The target was ubiquitin-conjugating enzyme E2 W.

Target sequence: MASMQKRLQKELLALQNDPPPGMTLNEKSVQNSITQWIVDMEGAPGTLYEGEKFQLLFKFSSRYPFDSPQVMFTGDNIPVHPHVYSNGHICLSILTEDWSPALSVQSVCLSIISMLSSCKEKMIHVDATIVNLVAEDSPTEKMSTLIIQSLNFNF

Starting minibinder sequence: MRVVSVEARRLSEDTAEVFIVLEGVEPGTPVEVENDGLLGPPRFFPYEDEDEPVLEILFRARLPPPQ

Computed backbone of the complex, before any changes:
Amino acid sequence: MASMQKRLQKELLALQNDPPPGMTLNEKSVQNSITQWIVDMEGAPGTLYEGEKFQLLFKFSSRYPFDSPQVMFTGDNIPVHPHVYSNGHICLSILTEDWSPALSVQSVCLSIISMLSSCKEKMIHVDATIVNLVAEDSPTEKMSTLIIQSLNFNF
Amino acid sequence: MRVVSVEARRLSEDTAEVFIVLEGVEPGTPVEVENDGLLGPPRFFPYEDEDEPVLEILFRARLPPPQ
């Protein structure tokens, strides 16, 4: 069994046995792929997010835990937060430059709860990256540009 | 909130107009549009649809080189 898969199985059990507050692993997502998890969460009581429900998508590269997990909000409700983009991308340093193999999915979940719970004013960042695609000729008309939202962001 | 739609149309060889619809955005929420080629300030059109707050966003941008 690959070391990445062994690490993920250990972390999966840990998340199931001691889930972060208000968070629940979606068991169907893990049955489909151990390298791609859905975690359901609720906004903590007494915060701006009380009563809201969110979904997190975790993706793991073959180099996990040396590479960080790729984590974003997904589903029908993206939280409105200064560090969360409209496409669900999360600006959090432990997902990039401060990631360490000593951290875990549970550490990331707790950091995301802390990020949301500490928010004093909601803000929306719309990441609207444009990709200019020119279709291989139409004999009669120019093709329109396709726009793809991306995970790009500035700090 | 949720992104309901994202549409774009080409205005010229190097410019496009982008229209975005967001649901679940409380009126007065600060919004910042990030695009490297942004041409002028985005326009915002808030309204309600079946008690759901909606925000429509319209902006123009310079297109990157074709891929």
């Amino acid at each position: 069994m690959a070391s990445m898969q062994k690490r993920l199985q250990k972390e999966l059990l840990a998340l199931q046995n001691d889930p972060p507050p208000g968070m629940t692993l979606n068991e169907k997502s893990v049955q489909n792929s151990i390298t791609q998890w859905i975690v359901d969460m609720e906004g903590a009581p007494g915060t701006l997010y009380e009563g809201e429900k969110f979904q997190l998508l975790f993706k793991f590269s073959s180099r996990y835990p040396f590479d960080s997990p790729q984590v974003m909000f997904t589903g029908d409700n993206i939280p409105v937060h200064p560090h969360v983009y409209s496409n669900g991308h999360i600006c959090l340093s432990i997902l990039t430059e401060d990631w360490s193999p000593a951290l875990s999915v549970q550490s990331v979940c707790l950091s995301i709860i802390s990020m949301l719970s500490s928010c004093k004013e909601k803000m929306i960042h719309v990441d609207a990256t444009i990709v200019n695609l020119v279709a291989e000729d139409s004999p009669t008309e120019k093709m329109s540009t396709l726009i793809i939202q991306s995970l790009n962001f500035n700090f | 909130m949720r992104v309901v739609s994202v549409e774009a149309r080409r205005l010229s060889e190097d410019t496009a107009e982008v229209f975005i619809v967001l649901e679940g955005v409380e009126p007065g929420t600060p919004v910042e549009v990030e695009n490297d080629g942004l041409l002028g300030p985005p326009r915002f059109f808030p309204y309600e649809d079946e008690d759901e707050p909606v925000l429509e966003i319209l902006f123009r941008a310079r297109l990157p080189p074709p891929q």

All structures and effects on binding described here were computed, not measured.

## Round 1

Modeling suggested that A8F, R10Q, E32D and L63M greatly loosened binding relative to the starting design, which was kept. The variant had no reliable pose, so its contacts were unknown. Originally, binder A8 had touched target I147, R10 had hydrogen-bonded to target N132 and T145, and L63 had rested against target N132. Binder E32, in strand 3, had paired its backbone with target I124 and V126.

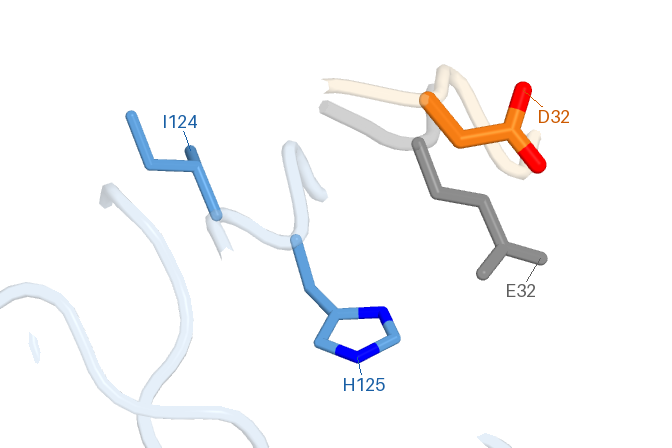
E32D laid onto the earlier pose near target I124 and H125, with the old side chain gray, the new one orange and target residues blue. Each close-up shows one of several predicted models, with close polar atoms joined by dashes; the text goes by what most predictions agree on, which may be fewer bonds.

## Round 2

Judged against the starting design, R2K, V18G and E32Q conferred improved predicted binding, and all were carried forward. Binder Q32 kept the backbone pairing and the contact with target H125 while shedding a negative charge. K2 only brushed target D76, and G18, in strand 2, gave up valine's contact with target I130.

As the pose shifted, binder E34 gained a backbone hydrogen bond to target T129, although R10 lost its bond to target N132. The longer strand pairing may have helped, but no single substitution could be credited.

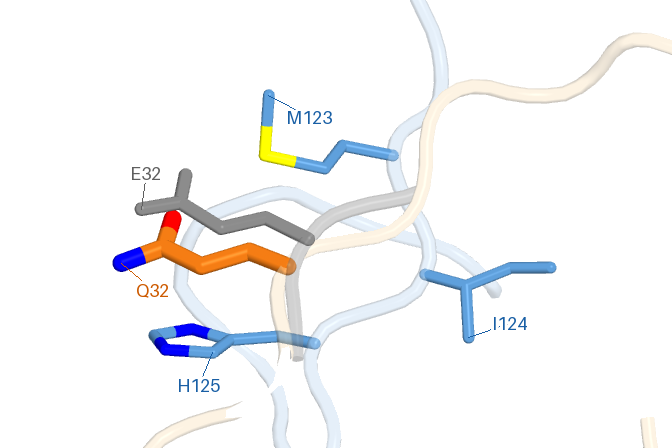
E32Q beside target M123, I124 and H125.

## Round 3

What M1S, K2Q and R62E did, basically, was sharply reduce predicted binding against the best design so far, leaving no dependable pose. Binder M1 had nestled against target I78, V80 and S86 while its backbone bonded to target N77 and I78. Serine is probably too short and polar to replace that packing. The other substitutions removed positive charges, K2 near target D76 and R62 without a lasting target partner.

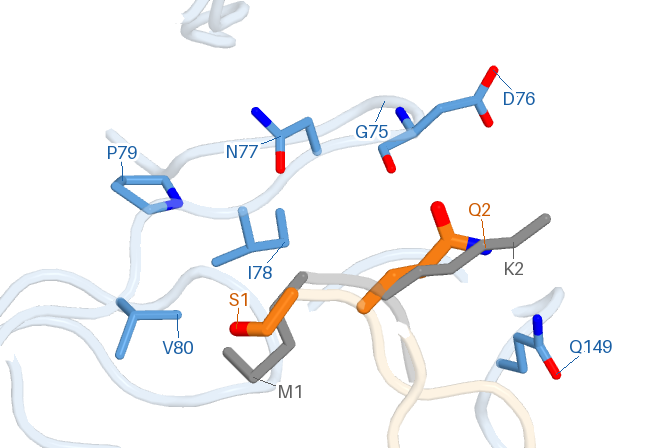
M1S and K2Q laid onto the earlier pose near target D76, N77, I78 and V80.

## Round 4

A8I, R9P, L22F and F59Y rendered the binder less potent in the prediction than the best design so far. Binder residue 8 moved from target V131 to I147, F22 pressed against target S86 and V126, and Y59 kept target A128 but lost V131. Residue 9 had no stable target contact before or after, though proline lacks the backbone NH that a strand normally uses.

The shifted pose also cost the packing of binder M1 against target I78 and the backbone bond from binder E34 to target A128. Those losses may have outweighed the new contacts.

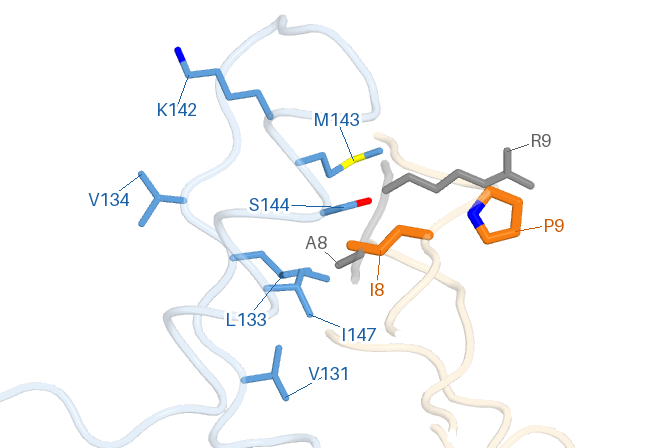
A8I and R9P near target V131, L133, V134 and I147.

## Round 5

R10W, T29S, L55I and L63E greatly weakened predicted binding compared with the best design so far, and no trustworthy complex emerged. Binder R10 had lain against target V134 and hydrogen-bonded to the backbone of target A135, an arrangement a rigid tryptophan might not reproduce. Serine removed a methyl group from binder T29, which had contacted target K122, M123 and I124. Binder L55 and L63 had made only glancing contacts.

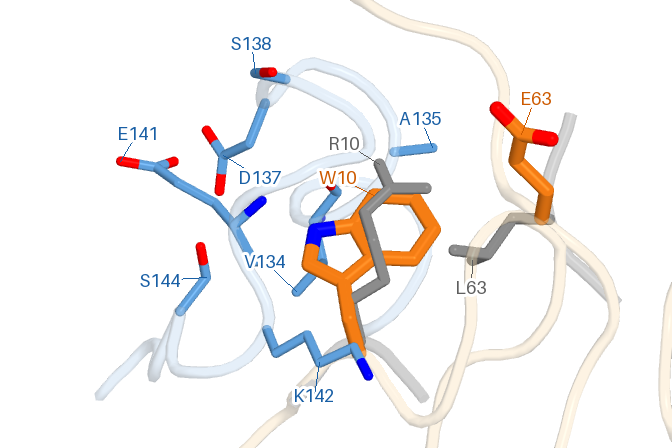
R10W and L63E laid onto the earlier pose near target V134, A135 and D137.

## Round 6

The model suggested that L22E, N35G and L63M made binding much looser than in the best design so far, with no convincing pose. Binder L22 had skirted target S86, I124 and V126, a largely nonpolar spot where a charge could be costly. Glycine removed the side chain of binder N35, a loop residue that had touched target A128 and hydrogen-bonded to its backbone. L63M altered only a marginal contact.

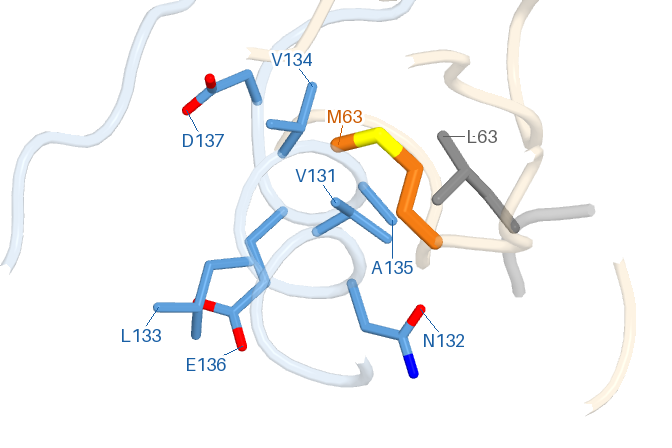
L63M laid onto the earlier pose near target V131, N132 and A135.

## Round 7

Judged against the best design so far, M1R, E34Q and L63I conferred greatly diminished predicted binding. The variant could not be placed reliably. Binder E34 had hydrogen-bonded to target Y85 and H125 while pairing with the backbone of target V126, A128 and T129. Glutamine keeps the length but replaces an accepting oxygen with a donor group, which might disturb that network. Arginine at binder position 1 also brought charge to a site bordered by target I78 and V80.

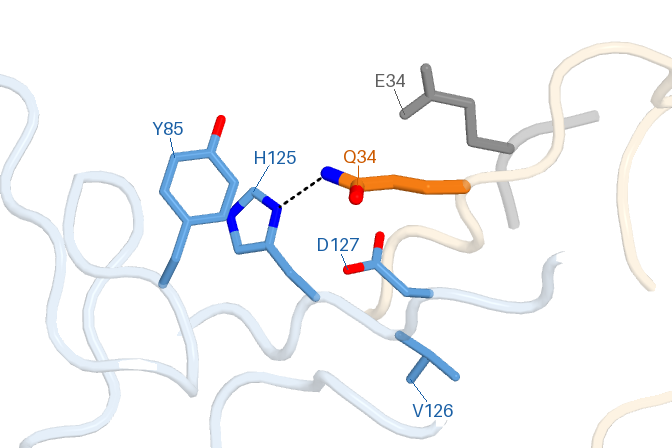
E34Q laid onto the earlier pose near target Y85, H125, V126 and D127.

## Round 8

The net effect of E7Q, F19R, L22I and E34D was to boost predicted binding over the best design so far, and this variant took its place. Binder D34 preserved the hydrogen bonds to target Y85 and H125 and the backbone pairing, despite sitting near the like charge of target D127. Together with round 7, this hinted that a carboxylate mattered more here than side-chain length.

Binder I22 retained leucine's light contacts, Q7 grazed target I148, and residue 19 stayed clear of the target. In the adjusted pose, binder K2 settled against target D76. These modest changes did not fully explain the gain.

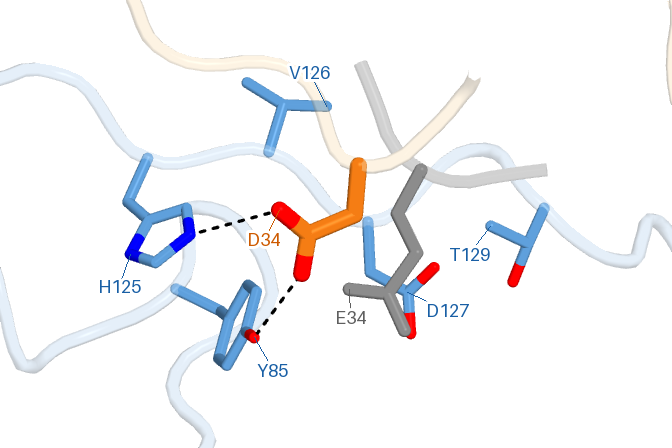
E34D beside target Y85, H125, D127 and T129.

## Round 9

Q7E, R10A and E50D rendered the binder more potent in the model than the best design so far, and were carried forward. Restoring glutamate at binder position 7 left the faint contact with target I148 unchanged, and loop residue 50 remained off the interface. Binder residue 10 traded arginine's contact with target L133 for a light touch on target L146.

The notable gains came elsewhere as the pose moved: binder A8 and I20 met target I148, and binder P64 met target I130. Trimming the long arginine may have let these nonpolar surfaces close together, though it was not tested alone.

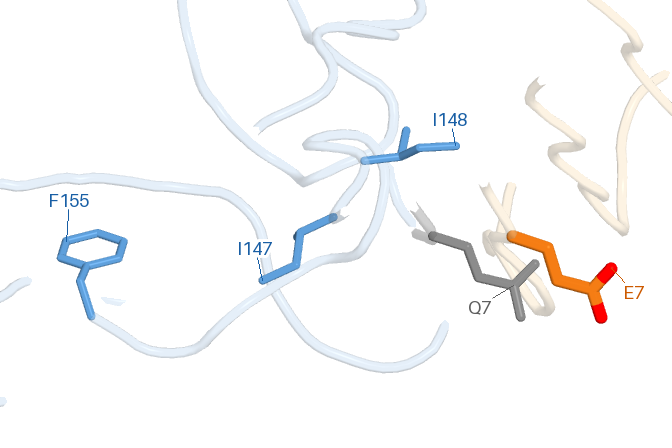
Q7E near target I147, I148 and F155.

## Round 10

M1Y, P30V and V33F severely weakened predicted binding relative to the best design so far, leaving the pose uncertain. Tyrosine, like serine and arginine earlier, may have been a poor substitute for the flexible, nonpolar binder M1 beside target I78 and V80. Binder P30 had made a backbone hydrogen bond to target I124, and V33 had lightly touched target V126 and A128. Replacing either could have disturbed the strand pairing.

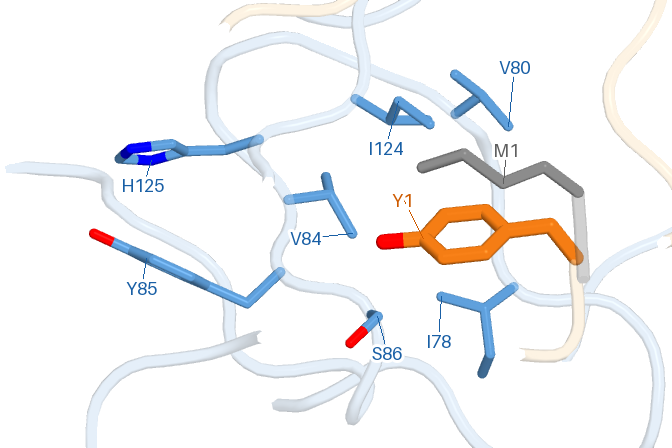
M1Y near target I78, V80, Y85 and S86.

## Round 11

The modeled complex suggested that A10M, I20F, P30K and N35R substantially loosened binding versus the best design so far. Each larger side chain found partners: binder M10 reached target T140, K30 met target M123, and R35 hydrogen-bonded to target N132, though no longer to the A128 backbone. Binder F20 exchanged target I148 and S150 for V126 and I130.

Meanwhile, binder A8 lost target L146, F59 lost target I148, and D34 lost its backbone bond to target T129. The added bulk seemed to displace the existing fit.

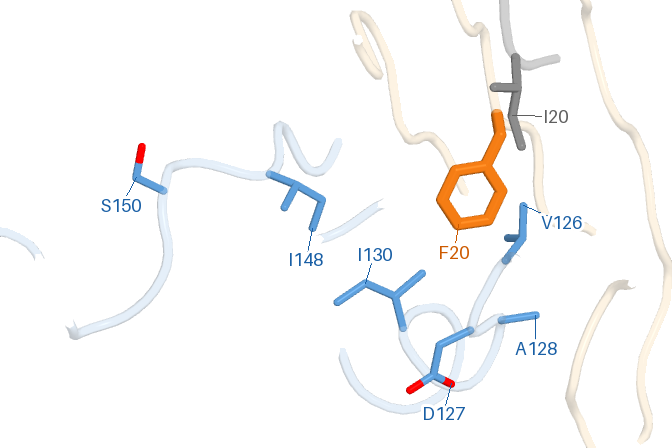
I20F among target V126, A128, I130, I148 and S150.

## Round 12

Compared with the best design so far, R9F, R19Y, T29V and P65Y conferred much poorer predicted binding. None of the new aromatic residues held a target contact, whereas their predecessors had brushed target L146, I148 and N132, respectively. Binder V29, lacking threonine's hydroxyl, kept target K122 and I124 but lost M123. The pose shift also separated binder A8 from target L146 and I148, and binder I20 from target A128, plausibly the greater cost.

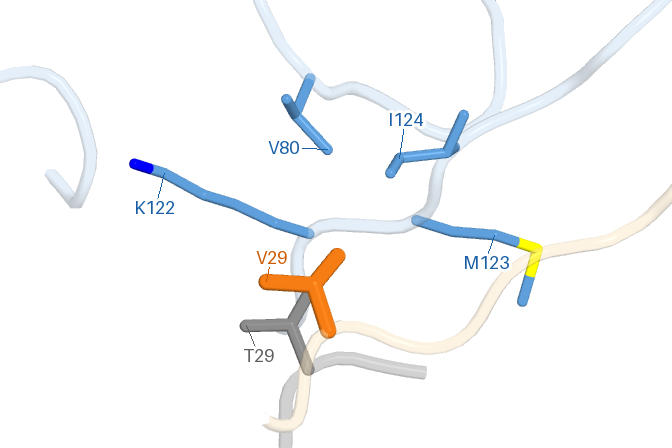
T29V beside target K122, M123 and I124.

## Round 13

What A8K, A61Y and P66L did was cut predicted binding far below that of the best design so far. Binder A8 had fitted against target L146 and I148, but the long, charged lysine lay against target A135 instead. Binder Y61 only grazed target N132, and L66 lost proline's contacts with target N132 and V134.

Binder V6 and I20 found target V131, yet I20 left target A128 and I148, and D34 lost its backbone bond to target T129. The new packing apparently did not compensate.

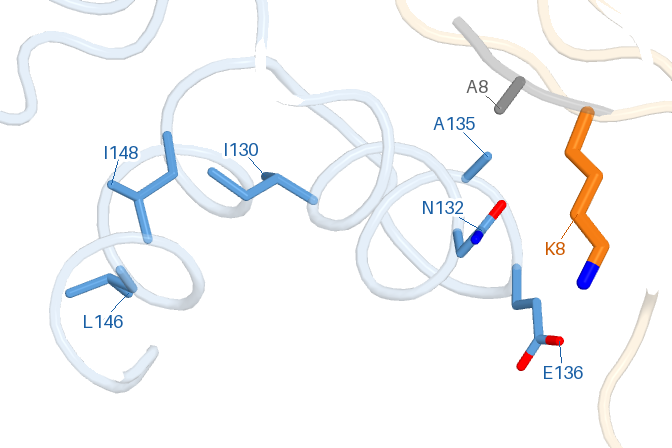
A8K near target A135, L146 and I148.

## Round 14

A10I, I22L and L55M rendered the binder far less potent, by prediction, than the best design so far. Binder L22 and M55 both made fuller contact with target I124, but I10 had no lasting partner. Binder A8 again lost target L146 and I148, K2 lost its salt bridge to target D76, and D34 approached the like charge of target D127. As in round 11, enlarging residue 10 accompanied a displaced strand 1, suggesting that a small side chain suited this pose.

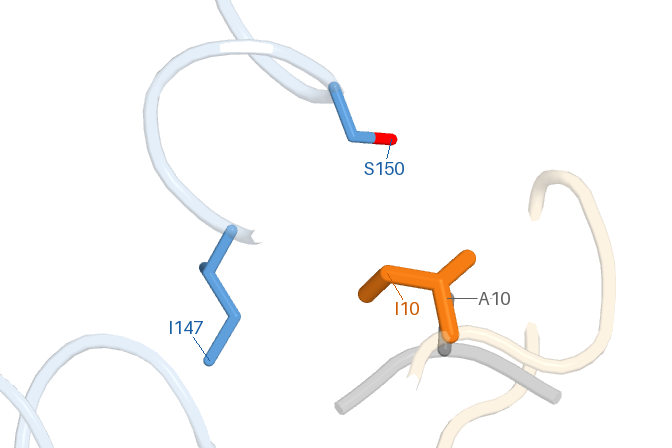
A10I near target I147 and S150, with the old binder laid onto the new pose.

## Round 15

A16L, N35S, F59M and A61Q weakened predicted binding against the best design so far. Binder L16 and Q61 leaned on target I130, and Q61 added hydrogen bonds to the backbone of target A128 and I130. However, the shorter S35 lost asparagine's bond to target A128, and M59 lost the contact phenylalanine had made with target I148. Binder A8 and I20 also left I148, so gains around target I130 seemed to come at that patch's expense.

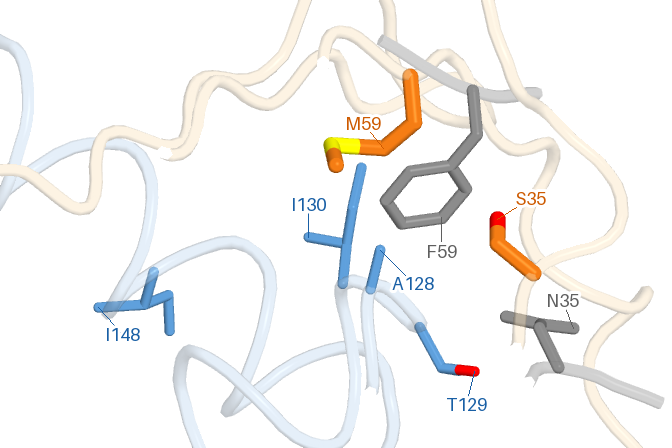
F59M and N35S near target A128, T129, I130 and I148.

## Round 16

The modeled complex suggested that A8F, R9Y and R19Q left binding far looser than in the best design so far. Binder F8 contacted target V131, M143 and I147 in place of L146 and I148, while Y9 and Q19 lost the arginines' faint contacts. Despite new packing around target M123, I124 and V126, binder L63 lost target L146, and P64 lost target I130 and its backbone bond to target N132. The ring was probably too large for alanine's place, consistent with the other enlargements at position 8.

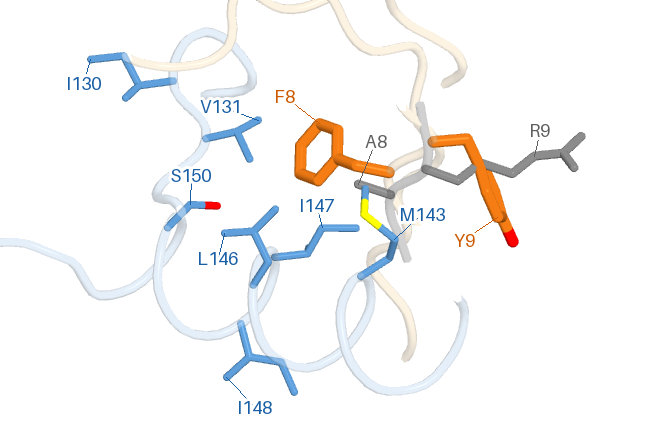
A8F and R9Y near target V131, M143, L146, I147 and I148.

## What the predictions favor

The best design overall came from round 9. It carried R2K, R10A, V18G, F19R, L22I, E32Q, E34D and E50D, and was predicted to bind far better than the start, with a confidently modeled interface.

Final sequence: MKVVSVEARALSEDTAEGRIVIEGVEPGTPVQVDNDGLLGPPRFFPYEDDDEPVLEILFRARLPPPQ

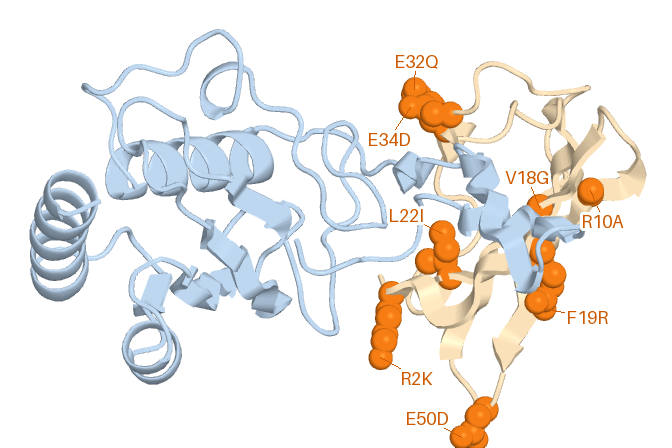
The final complex, with the target pale blue, the binder pale orange and side chains that differ from the start as orange spheres.

Because substitutions always came in groups, preferences at single positions remained inferences. The predictions favored backbone pairing of binder P30, Q32 and D34 along target I124 to T129. Around it, they favored glutamine at 32 for target H125, a carboxylate at 34 for target Y85 and H125, and asparagine at 35 for the target A128 backbone.

Nonpolar packing supported this pairing. Binder M1 covered target I78 and V80, with K2 alongside forming a salt bridge to target D76. Binder V25, T29 and V31 met target I124. Small alanines at 8 and 10, with V6, I20 and F59, suited the surface formed by target A128, I130, L146 and I148, while binder P64 and P66 lay along target I130, N132 and V134.

The predictions argued against replacing binder M1 or N35, removing the carboxylate at 34, or enlarging residues 8 and 10 from alanine. Above all, they disfavored new contacts gained at the cost of the strand pairing or the packing against target L146 and I148.